# Tuning a minibinder against a Streptomyces nuclear transport factor 2 family protein

The binder covers one helix and its flanking loops on a nuclear transport factor 2 family protein from Streptomyces. This surface mixes hydrophobic side chains with polar groups and exposed backbone.

Target sequence: MPKISAADVVEIHQVLGLFTHVMDNMELDALHLVVTEDVVIDPVGEGESDPEPIHGRETFRGLVALRTGAAADHHTLDPVVLVDEDGTVRARSRFLAVGPDGSVSNGEYRDVLRRTPEGWRISYRRAFHRKPLVVAPSAGLPSGAWGAHSGNVPTLS

Starting minibinder, 77 residues: GIDLSDFLRFLEAFAENNPKLPPFREFADALRNGNPSDEILRRFIRFLRRQLKFFFGLSEDDLDDIERRIRRLVRSR

Folding the sequences together gives this model.
């Protein structure tokens, strides 16, 4: 079962950041450095029926390759690595995407990471669009949002 | 740009890895065997636009442009 070290957390952060460079720069020959061959990309729609998930790295590569010209620059922010009781490694991060017209999209990623012989890779990514909350400062986040099912903070060694 | 052979490879890979997503399988089959019907093309385009918008935050103008490129590619068969 995977235990993660501080070095593992650093490598996972590298993978999350590299995903953005690979995608935004269309460096798709490097996609194998960031996602597994059987990756699942599972988008969440903006208040409509969810789009269907995309299965497979080569399928996702082809989808990305349809994008031409200037596109949004994505910035992955505030990554948090989580380890479930069964050893599953997950990450939650925010993203900001700056469009060619200077507009900003706000969201977050929820990822599952898999340790492979070549290093850590994203095996599942779900992306959410976010609207900033208008919330009183005393409104707390549910404790379950950070792994209440496991009760754990990632073990760093 | 998109060329037809690369596009067909993408569609075949998609259909193989996503057998439960009818729009891609339908479209890949139709494109391989001839021009797809307007209905098949519309379903594929609707699905594709949703995925691209979600993953890349593309504007409606950008999505329209990509749709036009796909439609031109299909008609160039």
């Amino acid at each position: 079962m995977p235990k993660i070290s501080a070095a593992d957390v650093v490598e996972i952060h590298q993978v999350l950041g590299l995903f953005t460079h690979v995608m935004d720069n269309m460096e798709l020959d490097a996609l194998h450095l960031v996602v597994t061959e059987d990756v699942v990309i599972d988008p969440v729609g903006e208040g409509e029926s969810d789009p269907e998930p995309i299965h497979g790295r080569e399928t996702f590569r082809g989808l990305v390759a349809l994008r031409t010209g200037a596109a949004a620059d994505h910035h992955t922010l505030d990554p948090v690595v989580l380890v479930d009781e069964d050893g599953t490694v997950r990450a939650r991060s925010r993203f900001l995407a700056v469009g060619p017209d200077g507009s900003v999209s706000n969201g977050e990623y929820r990822d599952v990471l898999r340790r492979t012989p070549e290093g850590w890779r994203i095996s599942y990514r779900r992306a959410f669009h976010r609207k900033p909350l208008v919330v009183a400062p005393s409104a707390g986040l549910p404790s379950g949002a950070w792994g209440a099912h496991s009760g754990n903070v990632p073990t760093l060694s | 740009g998109i060329d037809l052979s690369d596009f067909l490879r993408f569609l075949e890979a998609f259909a193989e890895n996503n057998p439960k997503l009818p729009p891609f399988r339908e479209f890949a089959d139709a494109l391989r065997n001839g021009n797809p019907s307007d209905e098949i093309l519309r379903r594929f385009i609707r699905f594709l636009r949703r995925q691209l918008k979600f993953f890349f935050g593309l504007s409606e103008d950008d999505l329209d442009d990509i749709e036009r490129r796909i439609r031109r590619l299909v008609r160039s068969r």

The target helix presents Thr59, Gly62, Leu63 and Leu66, with Pro43, Glu52, Ile54 and His55 before it and Arg67 after it. The starting binder meets this patch mainly through its first and third helices. All structures and binding effects described here are computed, and none has been checked by experiment. From here on, residues belong to the binder unless identified as the target's.

## Round 1: F10Q/F47Y

F10Q/F47Y in the binder is expected to lower affinity for the target. In the starting design, Phe10 in helix 1 lies against target Gly62, Leu63 and Leu66, while Phe47 in helix 3 meets target Glu52 and Ile54. The variant cannot be placed reliably, so its contacts are unknown. Polar glutamine may be a poor match for the leucines, though either mutation could be responsible. The starting design stays.

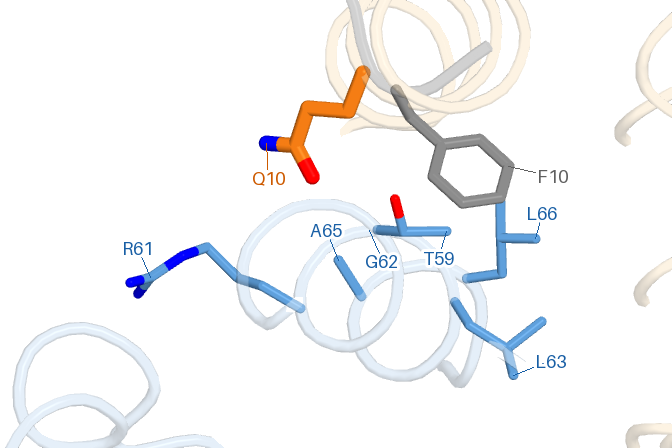
F10Q is overlaid on the earlier pose near target Thr59, Gly62, Leu63 and Leu66, with the old side chain gray, the new one orange and target residues blue. The close-ups each come from a single predicted structure, whose polar contacts are dashed; a bond that most other predictions lack is treated as absent in the text.

## Round 2: F14V/F47K

After F14V/F47K, the binder is predicted to bind tighter. Phe14 in helix 1 rests on target Ile54 and Thr59, whereas Val14 only grazes that threonine. Lys47 likewise just reaches target Glu52. Elsewhere, Ala13 gains contact with target Glu58 and Phe56 with target Leu63, although Asn17 loses its hydrogen bond to target Thr59. Removing two bulky rings may let the helices settle differently. Both mutations are kept.

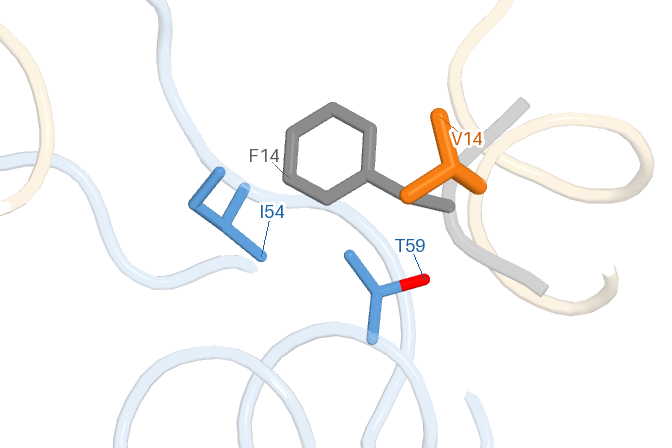
F14V is shown beside target Ile54 and Thr59.

## Round 3: D61E/D62E

Consider D61E/D62E. Relative to the best design so far, predicted affinity is raised. Both helix 4 side chains keep their charge and grow by one carbon. Position 61 has no lasting target contact either way. Asp62 brushes target Thr68, and Glu62 extends that light touch to target Gly69 and Ala70. The extra reach may help, but such faint contacts explain little. The pair carries forward.

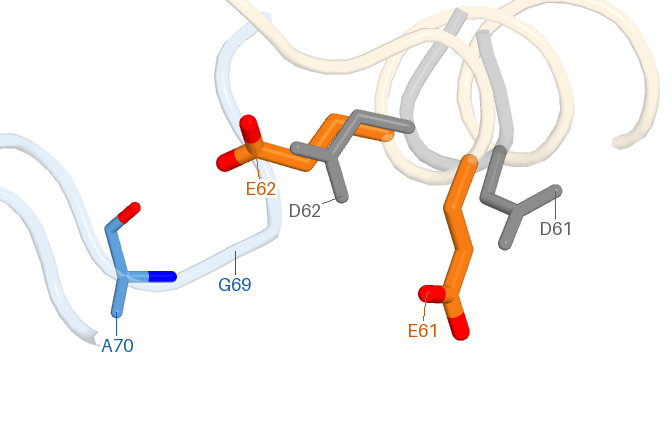
D62E and D61E appear with target Gly69 and Ala70.

## Round 4: N17D/F55A

N17D/F55A is expected to weaken binding. Asn17 in helix 1 leans on target His55, which Asp17 only skims. In helix 3, Phe55 covers target Ile41, Pro43 and Ile54, a hydrophobic cluster that alanine hardly reaches. Phe7 and Ala13 also lose their holds on the target helix, suggesting that the disturbance spreads. The round 3 design stays.

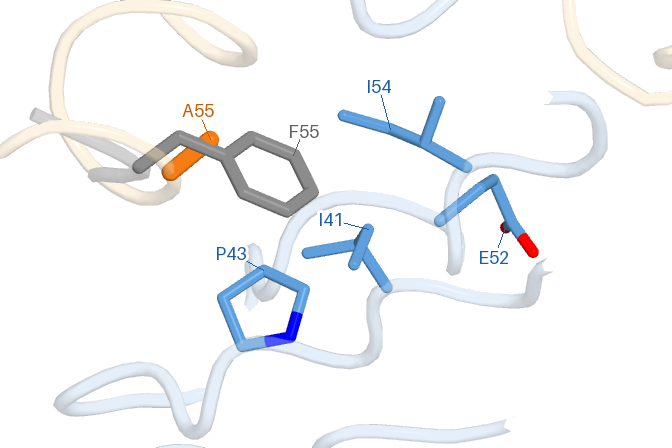
F55A is shown with target Ile41, Pro43, Glu52 and Ile54.

## Round 5: L48M/R50L

After L48M/R50L, the binder is predicted to bind much more loosely. Both positions lie in helix 3. Met48 keeps leucine's contact with target Leu66. Leu50 still touches target Ser49 but cannot make arginine's hydrogen bond to that residue's backbone. The missing bond and methionine's greater flexibility are both plausible costs, and neither mutation is kept.

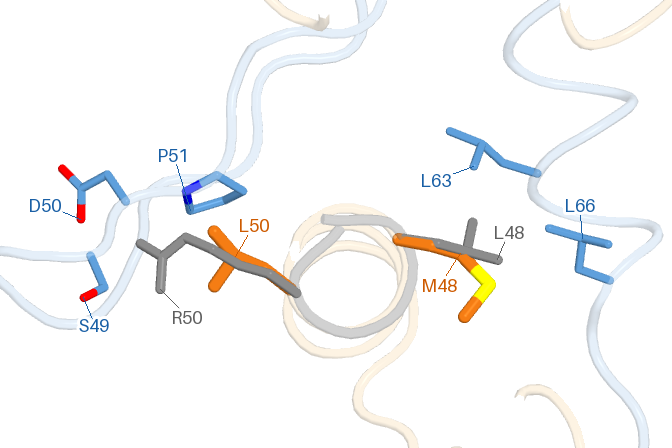
R50L and L48M appear near target Ser49, Pro51, Leu63 and Leu66.

## Round 6: F10S/L52M/F54Y/D65F

Consider F10S/L52M/F54Y/D65F. Against the best design so far, modelled affinity is lowered. Phe10 spans target Thr59, Gly62, Leu63 and Leu66, but little Ser10 retains only the glycine. In helix 3, Met52 adds contact with target Arg67, and Tyr54 trades target Pro43 for target Glu46. Position 65 in helix 4 remains at the fringe. Uncovering the target's leucines may outweigh any gains, although the four effects cannot be separated. The set is dropped.

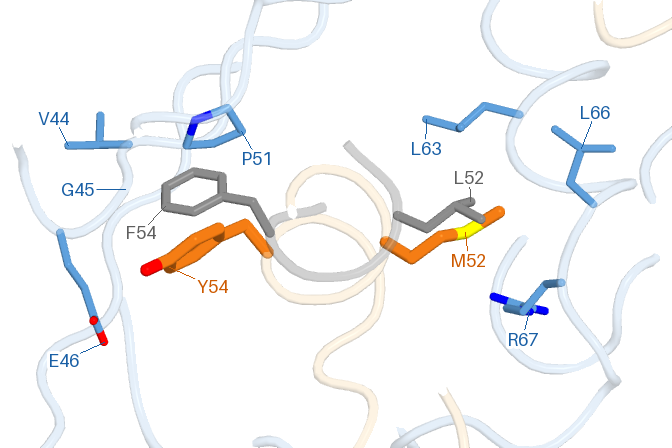
F54Y and L52M are shown with target Gly45, Glu46, Pro51, Leu63, Leu66 and Arg67.

## Round 7: F7Y/V14L

F7Y/V14L in the binder is expected to lower affinity sharply. Phe7 in helix 1 sits against target Leu66, while Tyr7, with its added hydroxyl, finds no stable contact. Leu14 meets target Thr59 as valine does. Lost hydrophobic packing or extra bulk at position 14 could contribute, but the contacts do not account for so large a drop. Both mutations are discarded.

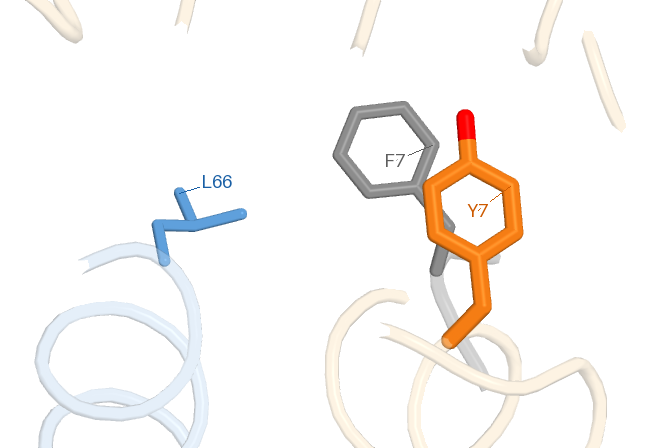
F7Y appears beside target Leu66.

## Round 8: N17D/L21V

After N17D/L21V, binding is predicted to be far weaker. Asp17 again loosens the contact with target His55, and in the loop after helix 1, shortening Leu21 to valine leaves target Glu52 almost untouched. Gln51 gains contact with target Ile54, apparently without making up the difference. Two neighbouring supports on the same target loop weaken together, which may explain the result. The round 3 design still stands.

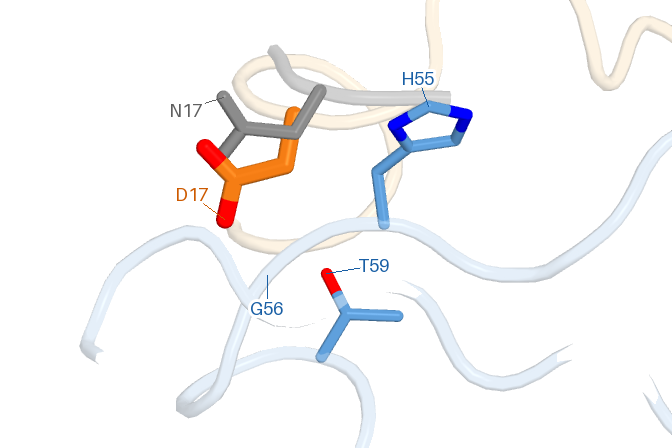
N17D is shown with target His55, Gly56 and Thr59.

## Round 9: A13I/V14S/N17D/F55A

Consider A13I/V14S/N17D/F55A. Compared with the best design so far, predicted affinity rises. Ser14 keeps valine's contact with target Thr59 and adds a hydrogen bond to it. Ile13 only grazes target Glu58 and Thr59, giving up alanine's packing and backbone hydrogen bond. Asp17 touches target His55 lightly, and Ala55 holds only target Pro43.

N17D/F55A alone is unfavorable on this same background in round 4, so adding A13I/V14S reverses the outcome. The serine's new bond is a plausible reason, though its effect is not separated from that of Ile13. All four mutations carry forward.

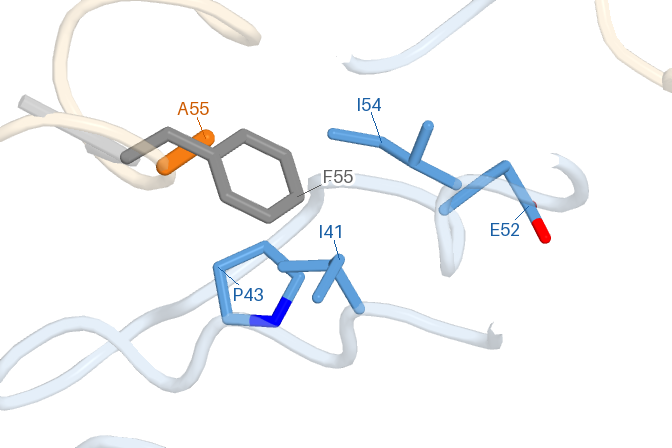
F55A appears among target Ile41, Pro43, Glu52 and Ile54.

## Round 10: F10Y/S14D

F10Y/S14D is expected to reduce affinity greatly. Beforehand, Phe10 covers target Thr59, Gly62 and Leu63, and Ser14 hydrogen-bonds to the same threonine. No dependable model of the new complex emerges. This closely packed site may have no room for an extra hydroxyl, or may bury the aspartate's charge. The round 9 design stays.

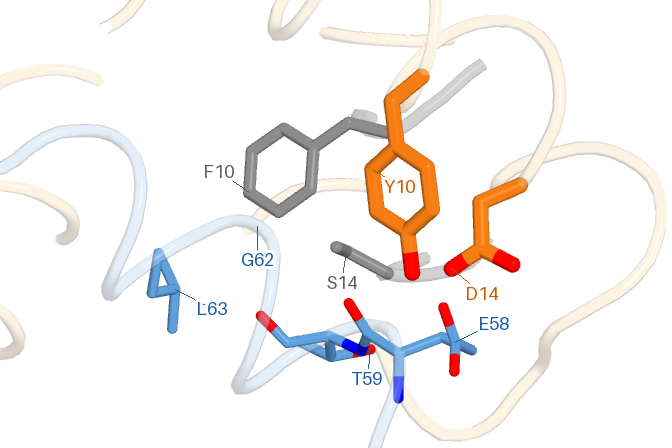
F10Y and S14D are shown with target Glu58, Thr59, Gly62 and Leu63.

## Round 11: A55E/R69K

After A55E/R69K, the binder is expected to bind about as before. Glu55 keeps contact with target Pro43 and is long enough to reach target Ile54. In helix 4, Lys69 stays against target Thr68 but lacks arginine's hydrogen bond to the backbone of target Leu66. The changes may cancel, or each may matter little. Neither is adopted.

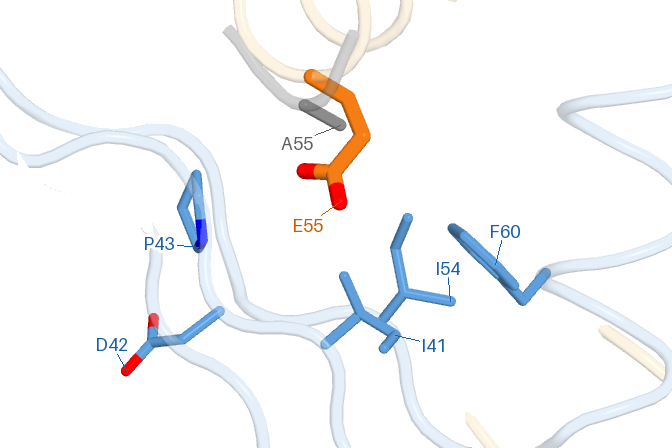
A55E appears near target Ile41, Pro43, Ile54 and Phe60.

## Round 12: L58F/S59T

Consider L58F/S59T. Relative to the best design so far, computed affinity is raised. In the loop between helices 3 and 4, Leu58 contacts target Arg67, and the broader Phe58 covers target Leu66 as well. Position 59 makes no persistent contact as serine or threonine.

Nearby, Leu52 gains target Leu66, Ala55 gains target Pro51 and Phe56 exchanges target Met23 for target Ile54, while Phe54 leaves target Gly45. The new ring may help seat this end of helix 3, although threonine could also shape the loop. Both mutations are kept.

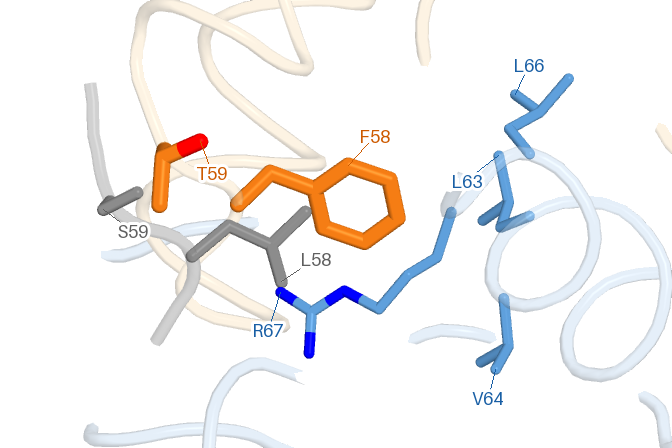
L58F and S59T are shown with target Leu63, Val64, Leu66 and Arg67.

## Round 13: K20G/A28L/D29E/D65N

K20G/A28L/D29E/D65N in the binder is expected to lower affinity. Gly20 loses lysine's faint contact with target Glu52. Positions 28 and 29 in helix 2 stay off the interface, and Asn65 brushes target Thr68 as aspartate does. Lys47 gains a salt bridge to target Glu52, but Asp17 loses the packing it now has against target His55. Glycine may loosen the binder's loop, though the contacts give no clear explanation. The round 12 design stays.

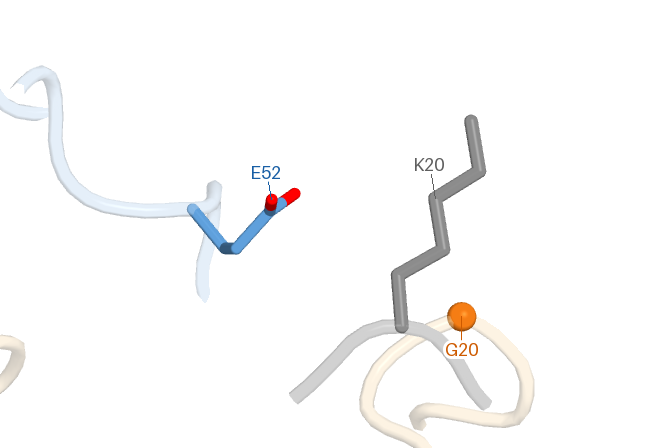
K20G appears beside target Glu52.

## Round 14: F10M/R75A

After F10M/R75A, the binder is predicted to bind more loosely. Met10 keeps contact with target Gly62 but lets go of target Thr59 and Leu63. Position 75 in helix 4 does not engage the target before or after. That suggests a flexible hydrophobic chain cannot replace the flat ring at position 10, although R75A could act indirectly. The pair is dropped.

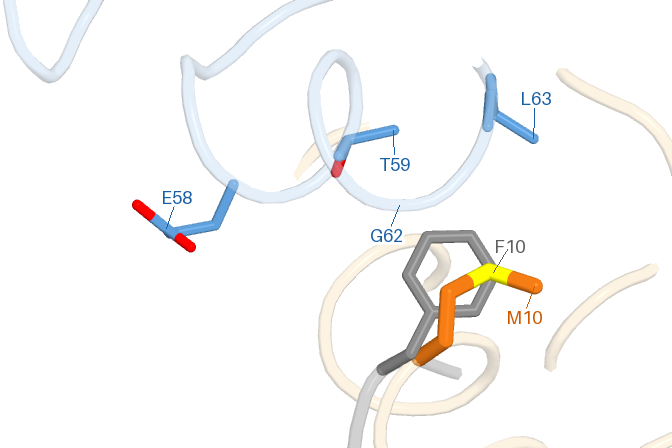
F10M is shown with target Glu58, Thr59, Gly62 and Leu63.

## Round 15: F10Q/F58Y

Consider F10Q/F58Y. Against the best design so far, predicted affinity falls. Gln10 hydrogen-bonds to the backbone of target Glu58 but no longer covers target Thr59 and Leu63. Tyr58 preserves the ring's packing and bonds to the backbone of target Leu63, Val64 and Arg67. Meanwhile, Ser14 loses its hold on target Thr59, and Glu62 its bond to target Thr68. New hydrogen bonds partly replace bonds to water, so they may not repay these losses. Neither mutation is kept.

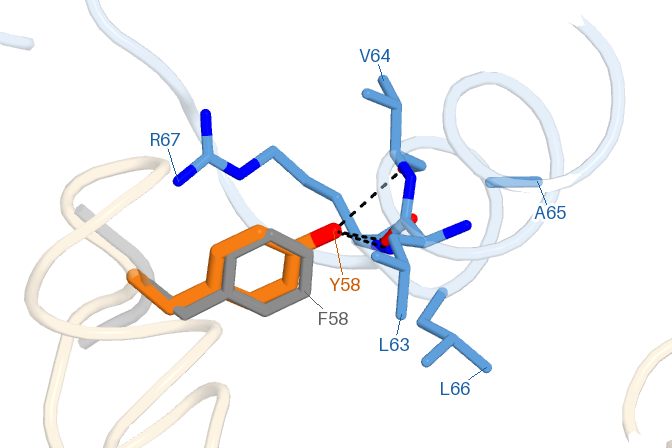
F58Y appears with target Leu63, Val64, Ala65, Leu66 and Arg67.

## Round 16: N18F/L48Y

N18F/L48Y is expected to weaken binding severely. Asn18, just after helix 1, hydrogen-bonds to target Thr59 and the backbone of target His55, bonds that a phenylalanine side chain cannot make. Leu48 fits against target Leu66, where tyrosine may be too bulky. The variant has no trustworthy bound arrangement, so both explanations are tentative. The mutations are discarded.

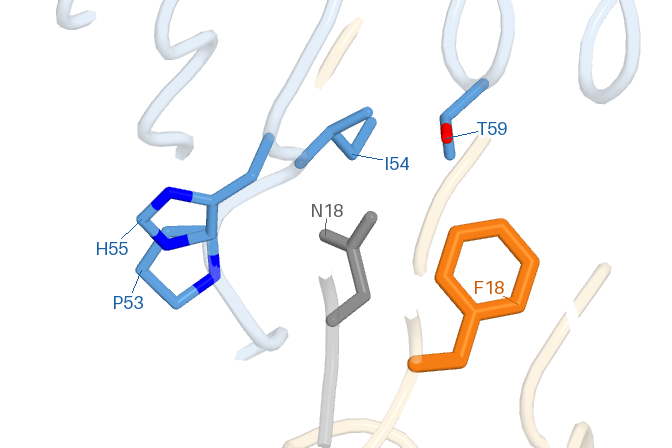
N18F is shown near target Pro53, Ile54, His55 and Thr59.

## What this target wants from a binder

The best design overall comes from round 12 and is predicted to bind far better than the start. It carries A13I/F14S/N17D/F47K/F55A/L58F/S59T/D61E/D62E, and its interface is modelled with confidence.

Final sequence: GIDLSDFLRFLEISAEDNPKLPPFREFADALRNGNPSDEILRRFIRKLRRQLKFAFGFTEEELDDIERRIRRLVRSR

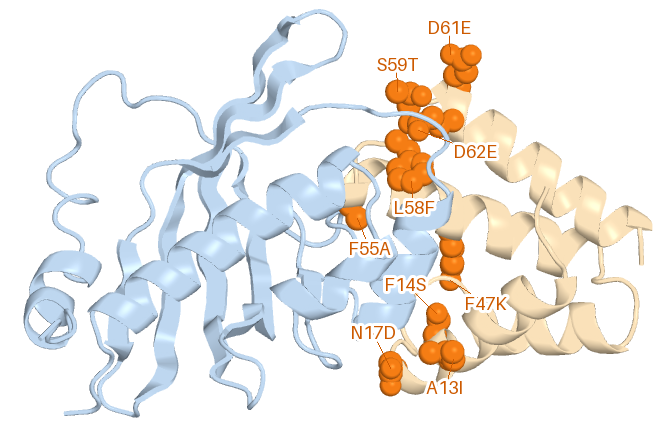
The final complex shows the target in pale blue and the binder in pale orange, with side chains that differ from the start as orange spheres.

The predictions favor a hydrophobic cover over the target helix. Phe10 lies across target Thr59, Gly62 and Leu63, where glycine's lack of a side chain plausibly makes room for a ring. Leu48, Leu52, Phe58 and Ile66 gather around target Leu66, and Phe56 meets target Ile54, Phe60, Leu63 and Val64.

Around that core, they favor well-placed polar groups: a small serine at 14 and asparagine at 18 for target Thr59, Gln51 for the backbone of target Glu52, and Glu62, which in the final model forms a salt bridge with target Arg67 and bonds to the backbone of target Thr68 and Gly69. Asp17 and Ala55 are favored together in the company of Ile13 and Ser14.

The predictions argue against replacing Phe10, since every variant with glutamine, serine, tyrosine or methionine there fares worse. They also disfavor variants that put leucine or aspartate at 14, or that replace Phe7, Asn18, Leu21, Leu48 or Arg50. Each of these changes comes with another mutation, so the warnings are firmer for the combinations than for any single residue.